# Improving a Minibinder Against a VanZ-like Protein, One Round at a Time

The target is the VanZ-like domain-containing protein from a Calditrichota bacterium.

Target sequence: MRLSDLWAILYAMLIIGLSSIPGKSLPDLGWFSHNKLIHIAEYTIFGLLVSRAMVFRVPARGQVFLFALLIAGTFGALDETYQALIPGRDSSYGDWVADIVGVASGSSLYLLWKFYRDQAPAG

Starting binder sequence: DDDDDELLTAIAMYAGLKIQYYYVDLQLKNDDDDDEEREIYKRIKSILAIAIKIFEPMIIELIKKIQ

The two are predicted to dock like this:
């Protein structure tokens, strides 16, 4: 197991651990809710970490992005399904869409950073 | 190369911990009831604060290592 795998797994466990605690609905911020914002932000971090783990497994950046979406998106679907069982937790299709937006954003940020770094002159 | 990836990972984990801390803090501010879940959130907030403080010097050392 690579260290990059460990970081992704640890963050996934943090997401699920916090999802297990009953809570109250957070107030809306007008056009979007705190809940949607938190989902996007969480899954941006998770998508970035999964993409870093995937770069050691697949050769193409498109494959890294695809597998990040598949792995982290599936995790997000399971997490949202799990939250439906927890008192006080909101779980909706929109939350999973927010998870997917986050993963796509995080994976894109990682791949852009890798691309830019790979273009840097040697020496 | 591995040093740059370590720094990126540390920054990502730091940001991720701050996001979770923000969520926990919002739950505590939004919760009027004094119940067992509130005590769990308080404990988690403390743990997250410690974890964040551990990551701060680690990021600083990684920046120095690259420079």
């Amino acid at each position: 197991m690579r260290l990059s795998d460990l970081w992704a797994i640890l963050y996934a466990m943090l997401i699920i651990g916090l999802s297990s605690i009953p809570g109250k609905s957070l107030p809306d911020l007008g056009w979007f809710s705190h809940n949607k914002l938190i989902h996007i932000a969480e899954y941006t971090i998770f998508g970035l970490l999964v993409s870093r783990a995937m770069v050691f497994r697949v050769p193409a950046r498109g494959q890294v992005f695809l597998f990040a979406l598949l792995i982290a998106g599936t995790f997000g679907a399971l997490d949202e399904t799990y939250q439906a069982l927890i008192p006080g937790r909101d779980s909706s299709y929109g939350d999973w869409v927010a998870d997917i937006v986050g993963v796509a954003s995080g994976s894109s940020l990682y791949l852009l950073w890798k691309f830019y770094r790979d273009q840097a002159p040697a020496g | 190369d591995d040093d740059d990836d370590e720094l990126l990972t540390a920054i990502a984990m730091y940001a991720g911990l701050k996001i979770q801390y923000y969520y926990v803090d919002l739950q505590l501010k939004n919760d009027d009831d004094d119940d067992e879940e509130r005590e769990i959130y308080k404990r988690i907030k403390s743990i997250l604060a410690i974890a964040i403080k551990i990551f701060e010097p680690m990021i600083i050392e990684l920046i120095k290592k690259i420079q």

A structure prediction model produced every complex and every binding outcome described below; none of them has been measured.

## Round 1: position 31

The edit is D to N at position 31, in the loop after the binder's first helix. This variant of the binder is predicted to keep its affinity, so the running best is still the starting design. Before the edit, the binder's D31 forms a salt bridge with the target's K24. Afterward, N31 has no charge to offer but still rests against K24. Keeping that contact in a different form may be why so little changes.

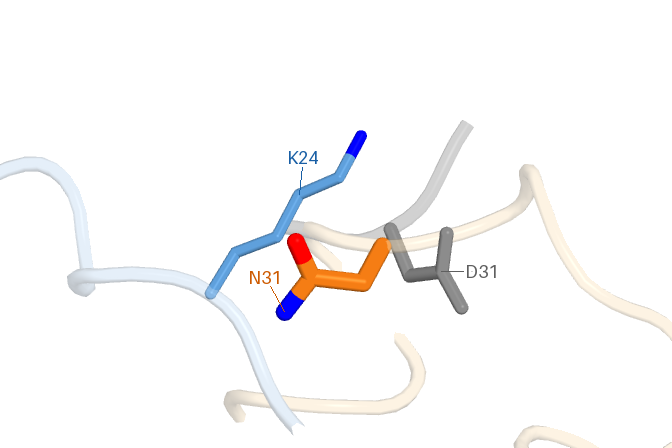
Close-up of D to N at position 31, with the old side chain in gray, the new one in orange and the target's K24 in blue. Dashes in these pictures mark polar contacts in a single prediction; only those that persist from model to model count as bonds in the text.

## Round 2: position 27

The edit is Q to M at position 27, late in the first helix. The modeled complex suggests that this edit, versus the running best, loosens binding to the target. The starting design therefore remains the running best. Q27 sits against the target's G23, and its side chain hydrogen-bonds to the backbone of the target's K24. M27 covers more surface, touching G23, K24 and L26, but it loses that hydrogen bond. Elsewhere, the binder's M13 leaves the target's L49, and Q20 loses its hydrogen bond to the target's E42. A likely reason for the decline is that a nonpolar side chain cannot replace the polar link to K24.

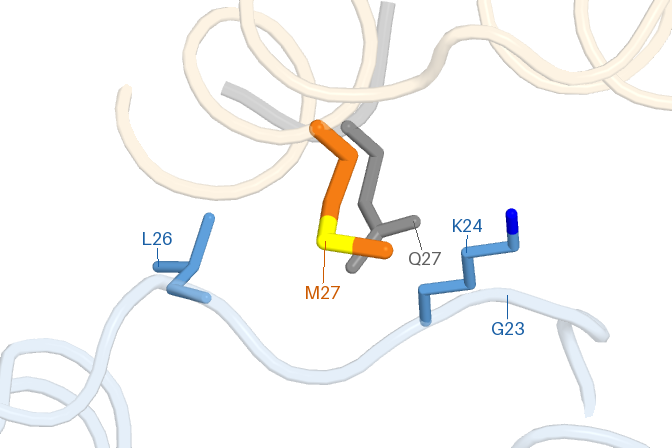
Close-up of Q to M at position 27, with the target's G23, K24 and L26.

## Round 3: position 10

The edit is A to L at position 10, in the first helix. In this variant, recognition of the target is predicted to be better, and it becomes the running best. A10 has no lasting contact with the target, whereas L10 lies against the target's W7. Nearby, the binder's L8 reaches the target's L48, and M13 swaps the target's L49 for its L10. Some contacts are lost, including a hydrogen bond from the backbone of the binder's G16 to the target's Y11. The gain probably comes from a larger nonpolar side chain meeting a nonpolar, aromatic surface.

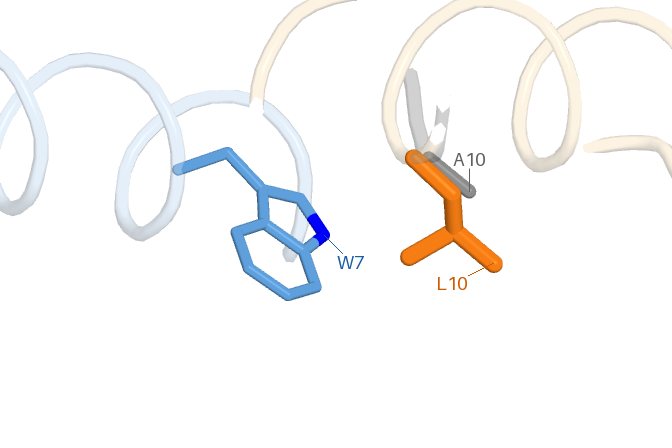
Close-up of A to L at position 10, with the target's W7.

## Round 4: position 5

The edit is D to P at position 5, near the start of the first helix. Evaluated for binding, it is predicted to hurt badly, and the round 3 design stays the running best. D5 forms salt bridges with the target's K114 and R117 and also lies against its R52. P5 keeps only the contact with R52. The binder's T9 loses its hydrogen bond to R52 as well, and M13 moves off the target's L10. Removing a negative charge from a cluster of positive ones is the likeliest cause.

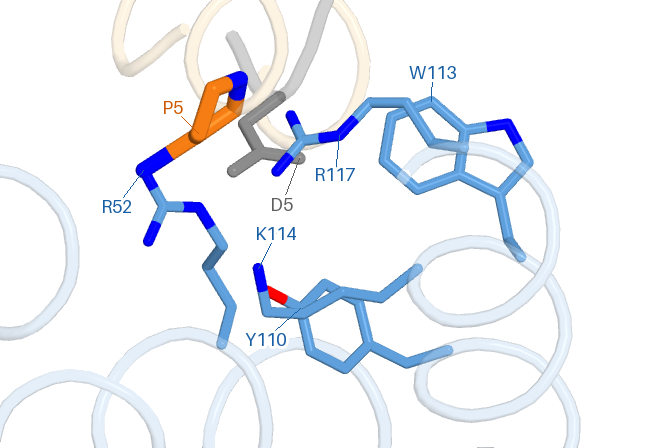
Close-up of D to P at position 5, with the target's R52, Y110, W113, K114 and R117.

## Round 5: positions 4, 20 and 37

Three edits arrive together: D to E at position 4 and Q to M at position 20, both in the first helix, and E to S at position 37, in the second. The combination likely favors complex formation, by the model's reckoning, and it becomes the running best. E4 keeps D4's contacts with the target's W113 and R117 and adds a salt bridge to R117. Q20 had hydrogen bonds to the target's E42 and to the backbone of its L14. M20 gives these up and settles among the target's Y11, L14, I15 and L18. S37 only grazes the target's P22, which E37 had covered more fully. M20 suits its largely nonpolar surroundings, which may help, but the three edits cannot be credited separately.

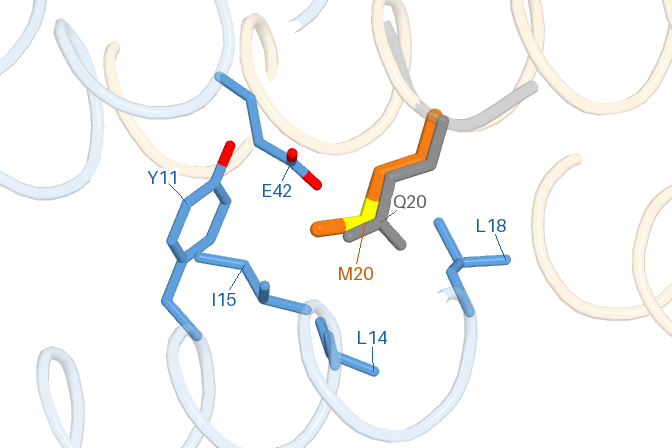
Close-up of Q to M at position 20, with the target's Y11, L14, I15, L18 and E42.

## Round 6: positions 4, 20, 37 and 40

Four edits are combined: E to D at position 4, M to F at position 20, S to P at position 37 and I to Q at position 40, the last two in the second helix. In silico, the affinity of this variant declines relative to the running best, which stays as the round 5 design. D4 keeps its salt bridge with the target's R117 but leaves W113. F20 holds all of M20's neighbors and adds the target's E42, while P37 sits more firmly on the target's P22. Q40 still touches the target's I21, as I40 did. These contacts do not clearly explain the decline, though a polar side chain against I21 may be a poorer match.

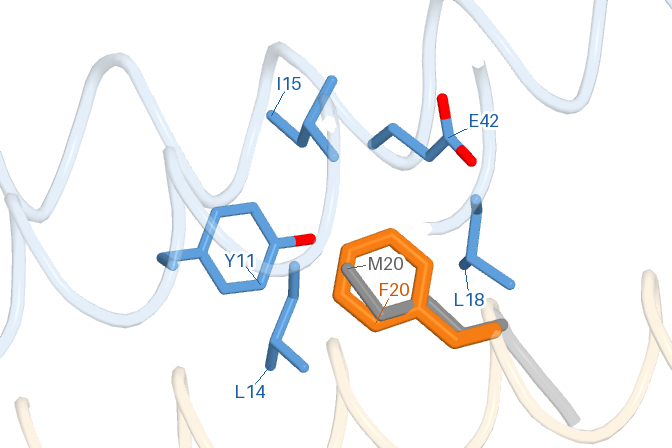
Close-up of M to F at position 20, with the target's Y11, L14, I15, L18 and E42.

## Round 7: positions 4, 6 and 12

The edits are E to R at position 4, E to S at position 6 and A to E at position 12, all in the first helix. This variant of the binder is predicted to lose affinity by a wide margin, and the running best does not change. Before the edits, E4 pairs with the target's R117, E6 lightly meets its R52, and A12 lightly meets its I45, L48 and L49. The model cannot settle on a placement for the edited binder, so there are no new contacts to compare. R4 would bring positive charge toward the positive R117, a plausible source of trouble, but the other two edits may contribute.

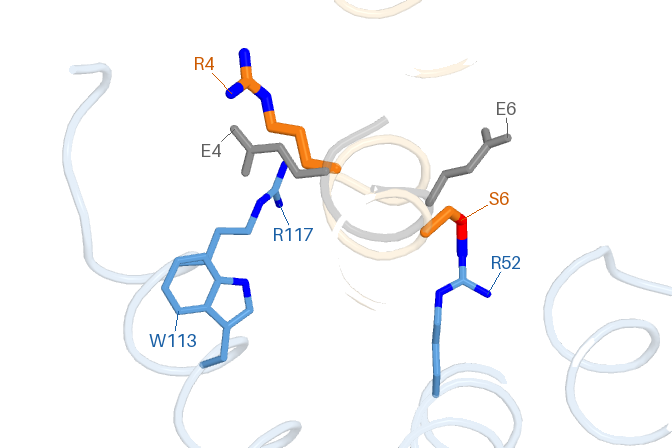
Close-up of E to R at position 4 and E to S at position 6, with the target's R52, W113 and R117.

## Round 8: position 31

The edit is D to N at position 31, now tried on the improved design. The modeled complex suggests that it does not change binding to the target, versus the running best, which is kept. In this background D31 has no lasting contact, and N31 comes to rest against the target's K24. The binder's D33 gains a salt bridge with K24, while its neighbor D32 moves away from it. The small exchange around K24 may simply balance out.

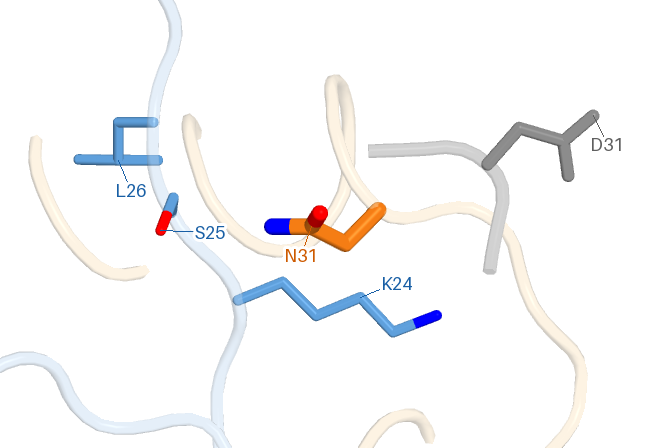
Close-up of D to N at position 31 in the improved design, with the target's K24, S25 and L26.

## Round 9: positions 2, 20 and 22

The edits are D to E at position 2, in the opening loop, with M to A at position 20 and Y to S at position 22, both in the first helix. In this variant, recognition of the target is predicted to be poorer, and the running best stands. D2 gives up a salt bridge with the target's R117, and E2 only brushes its R52. M20 had touched the target's Y11, L14, I15 and L18, but A20 reaches L14 alone. Y22 had covered the target's I38, and S22 has no lasting contact. Smaller side chains leaving nonpolar surface uncovered may explain the decline, though the edits are not separated.

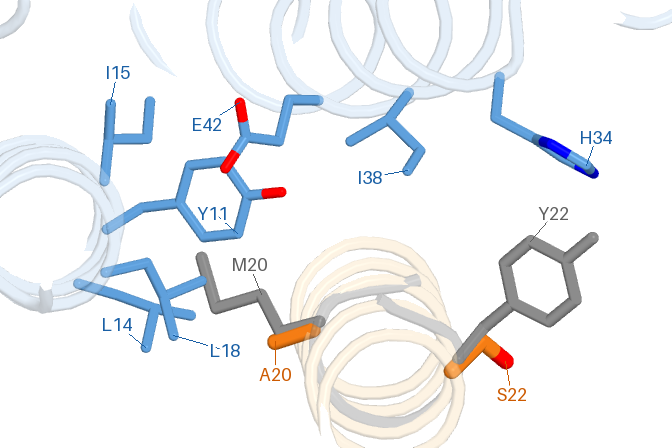
Close-up of M to A at position 20 and Y to S at position 22, with the target's Y11, L14, I15, L18, H34, I38 and E42.

## Round 10: positions 4, 5 and 22

The edits are E to D at position 4, D to P at position 5 and Y to L at position 22, all in the first helix. Evaluated together, they are predicted to hurt binding badly, so the running best is unchanged. The model finds no reliable placement for this binder, and the new contacts are unknown. What is at stake is clear from the running best: E4 pairs with the target's R117, D5 with its K114 and R117, and Y22 covers its I38. The same proline edit did serious predicted damage alone in round 4, so losing the charge at position 5 is a reasonable suspect here too.

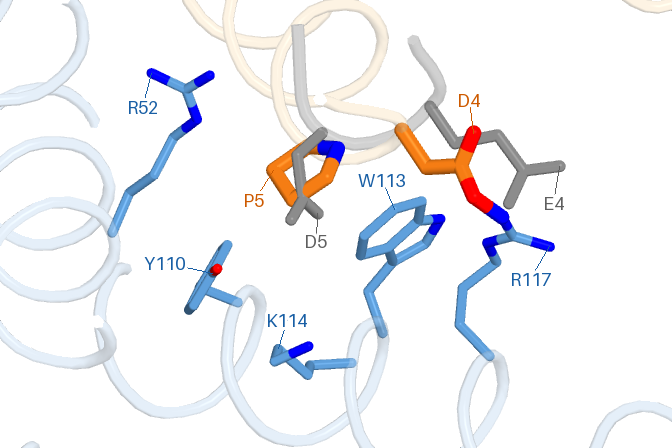
Close-up of E to D at position 4 and D to P at position 5, with the target's R52, Y110, W113, K114 and R117.

## Round 11: positions 1, 10 and 32

The edits are D to Y at position 1, in the opening loop, L to G at position 10, in the first helix, and D to E at position 32, in the loop between helices. Together they likely disfavor complex formation, and strongly, according to the model. The running best remains the round 5 design. D1 loses a salt bridge with the target's R2 and its contact with F56, leaving Y1 only lightly near R2 and L3. G10 no longer meets the target's W7. E32 keeps the charge of D32 but loses the salt bridge with the target's K24. Uncovering W7 may matter, since filling that spot helped in round 3, but no single edit can be blamed.

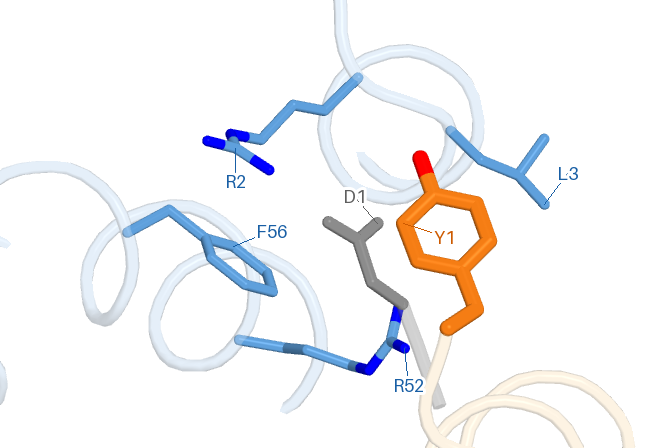
Close-up of D to Y at position 1, with the target's R2, L3, R52 and F56.

## Round 12: positions 23, 24, 27 and 31

Four edits are combined: Y to K at position 23, V to S at position 24 and Q to M at position 27, in the first helix, and D to N at position 31, in the loop. In silico, the affinity of this variant improves over the running best, and it takes that place. Y23 had contacted the target's L26, I38 and R89, with a hydrogen bond to R89. K23 keeps I38 and forms a salt bridge with the target's E42. S24, like V24, only skims the target's L18. M27 again loses the hydrogen bond to the backbone of K24, but the side chains of N30 and N31 now make bonds of that kind. That replacement may explain why M27 is tolerated here and not in round 2, although the share of each edit is unknown.

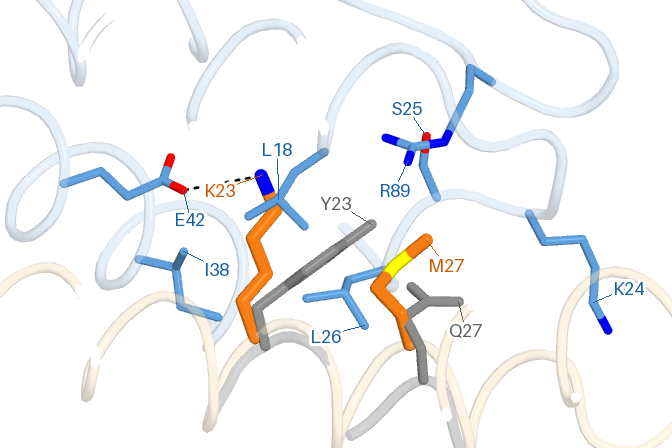
Close-up of Y to K at position 23 and Q to M at position 27, with the target's L18, K24, S25, L26, I38, E42 and R89.

## Round 13: positions 20, 23, 27 and 31

The edits are M to Q at position 20, K to Y at position 23, M to Q at position 27 and N to D at position 31. This variant of the binder is predicted to lose affinity, and the round 12 design stays the running best. Q20 regains a hydrogen bond to the target's E42 but leaves Y11 and I15. Y23 recovers its contacts with the target's L26 and R89 at the cost of the salt bridge with E42. Q27 bonds to the backbone of K24 again, while D31 has no lasting contact. One possible reason is that polar Q20 suits its nonpolar neighbors less well than M20, but the four edits remain entangled.

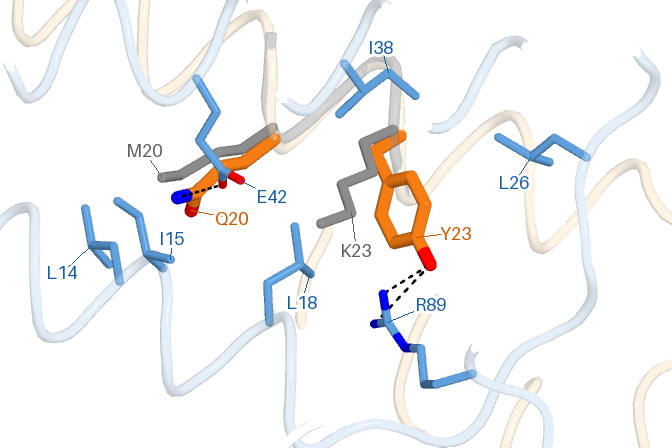
Close-up of M to Q at position 20 and K to Y at position 23, with the target's L14, I15, L18, L26, I38, E42 and R89.

## Round 14: positions 19, 39 and 57

The edits are I to T at position 19, in the first helix, with E to K at position 39 and P to K at position 57, both in the second. The modeled complex suggests that they do not change binding to the target, versus the running best, which is retained. I19 lies against the target's A41 and E42, and T19 touches them only lightly. Positions 39 and 57 have no lasting contact with the target before or after. The binder's M13 also leaves the target's L49. The contact at position 19 may be too modest for its weakening to show.

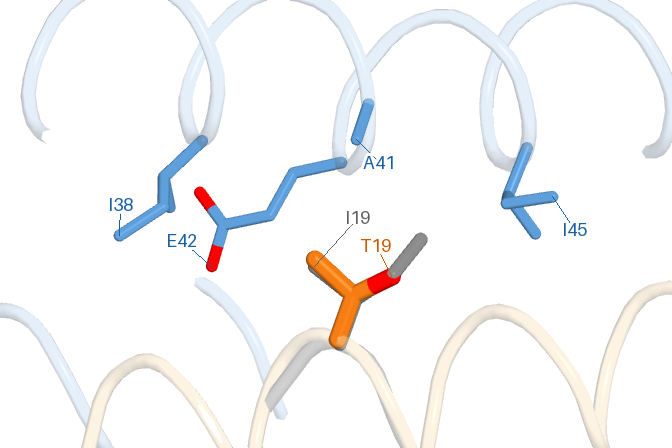
Close-up of I to T at position 19, with the target's I38, A41, E42 and I45.

## Round 15: positions 4, 20, 37 and 40

The edits are E to D at position 4, M to F at position 20, S to E at position 37 and I to G at position 40. In this variant, recognition of the target is predicted to be poorer, and the running best is unchanged. D4 keeps E4's contacts with the target's R117, and F20 keeps M20's neighbors and adds E42. S37 had a hydrogen bond to the backbone of the target's P22, while E37 lies against P22 and G23. G40 only skims the target's I21, which I40 had covered. Losing that nonpolar cover may contribute, but the edits are not tested apart.

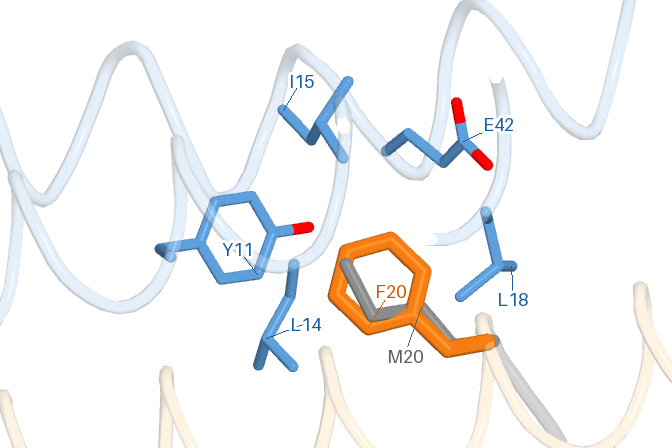
Close-up of M to F at position 20 in the later design, with the target's Y11, L14, I15, L18 and E42.

## Round 16: position 21

The edit is Y to K at position 21, in the first helix. Evaluated for binding, it is predicted neither to help nor to hurt, so the running best stays as it was. Neither Y21 nor K21 has a lasting contact with the target. Even a change from an aromatic side chain to a charged one probably matters little where the target is out of reach.

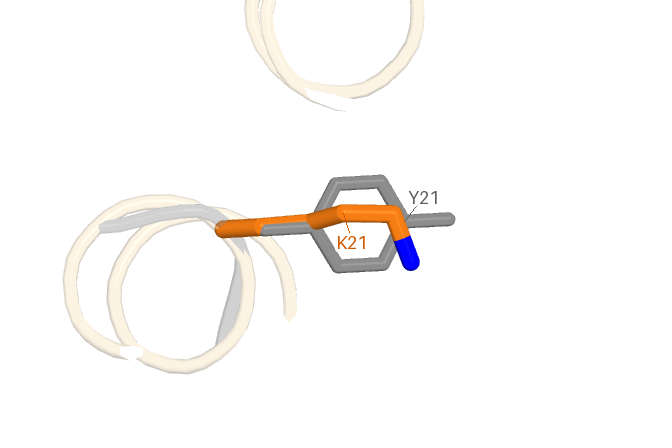
Close-up of Y to K at position 21, where no target residue is close enough to be drawn.

## The overall best design

The best design is the one from round 12, predicted to bind far better than the start. It differs from the start by E4, L10, M20, K23, S24, M27, N31 and S37.

Final binder sequence: DDDEDELLTLIAMYAGLKIMYYKSDLMLKNNDDDDESREIYKRIKSILAIAIKIFEPMIIELIKKIQ

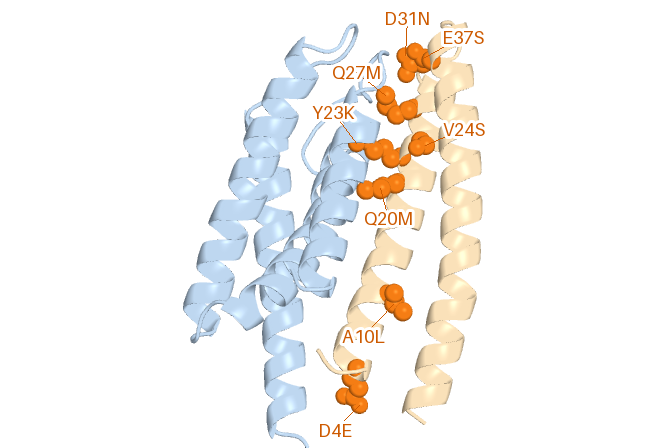
The whole final complex, with the target in pale blue, the binder in pale orange and the side chains that differ from the start as orange spheres.

## What this target wants from a binder

The predictions favor negative charge at the start of the binder's first helix, facing the target's R52, K114 and R117. Position 5 is the clearest case, because replacing its aspartate with proline is severely harmful on its own. At position 4, both aspartate and glutamate can pair with R117. Glutamate is in the best design, and arginine appears only in a combination that fails badly.

Farther along that helix, the predictions favor nonpolar side chains. Leucine at position 10, against the target's W7, has the firmest support, since that edit helps alone. Methionine at position 20 fits among Y11, L14, I15 and L18. Glutamine, phenylalanine and alanine there all occur in weaker combinations, though never alone. Isoleucine at position 40 covers the target's I21, and the variants with glutamine or glycine there are also weaker, with the same uncertainty.

Near the target's E42 and K24, context matters more. Lysine at position 23 can pair with E42, and asparagine at position 31 can bond to the backbone of K24, but by itself the asparagine edit is neutral. Methionine at position 27 is unfavorable alone yet belongs to the best combination, so it is best judged together with its neighbors.

The predictions advise against removing the acid at position 5, and they give reason for caution about positive charge near R117 or shrinking the side chains that cover W7 and I21. Position 21, which has no lasting contact with the target, appears free to vary.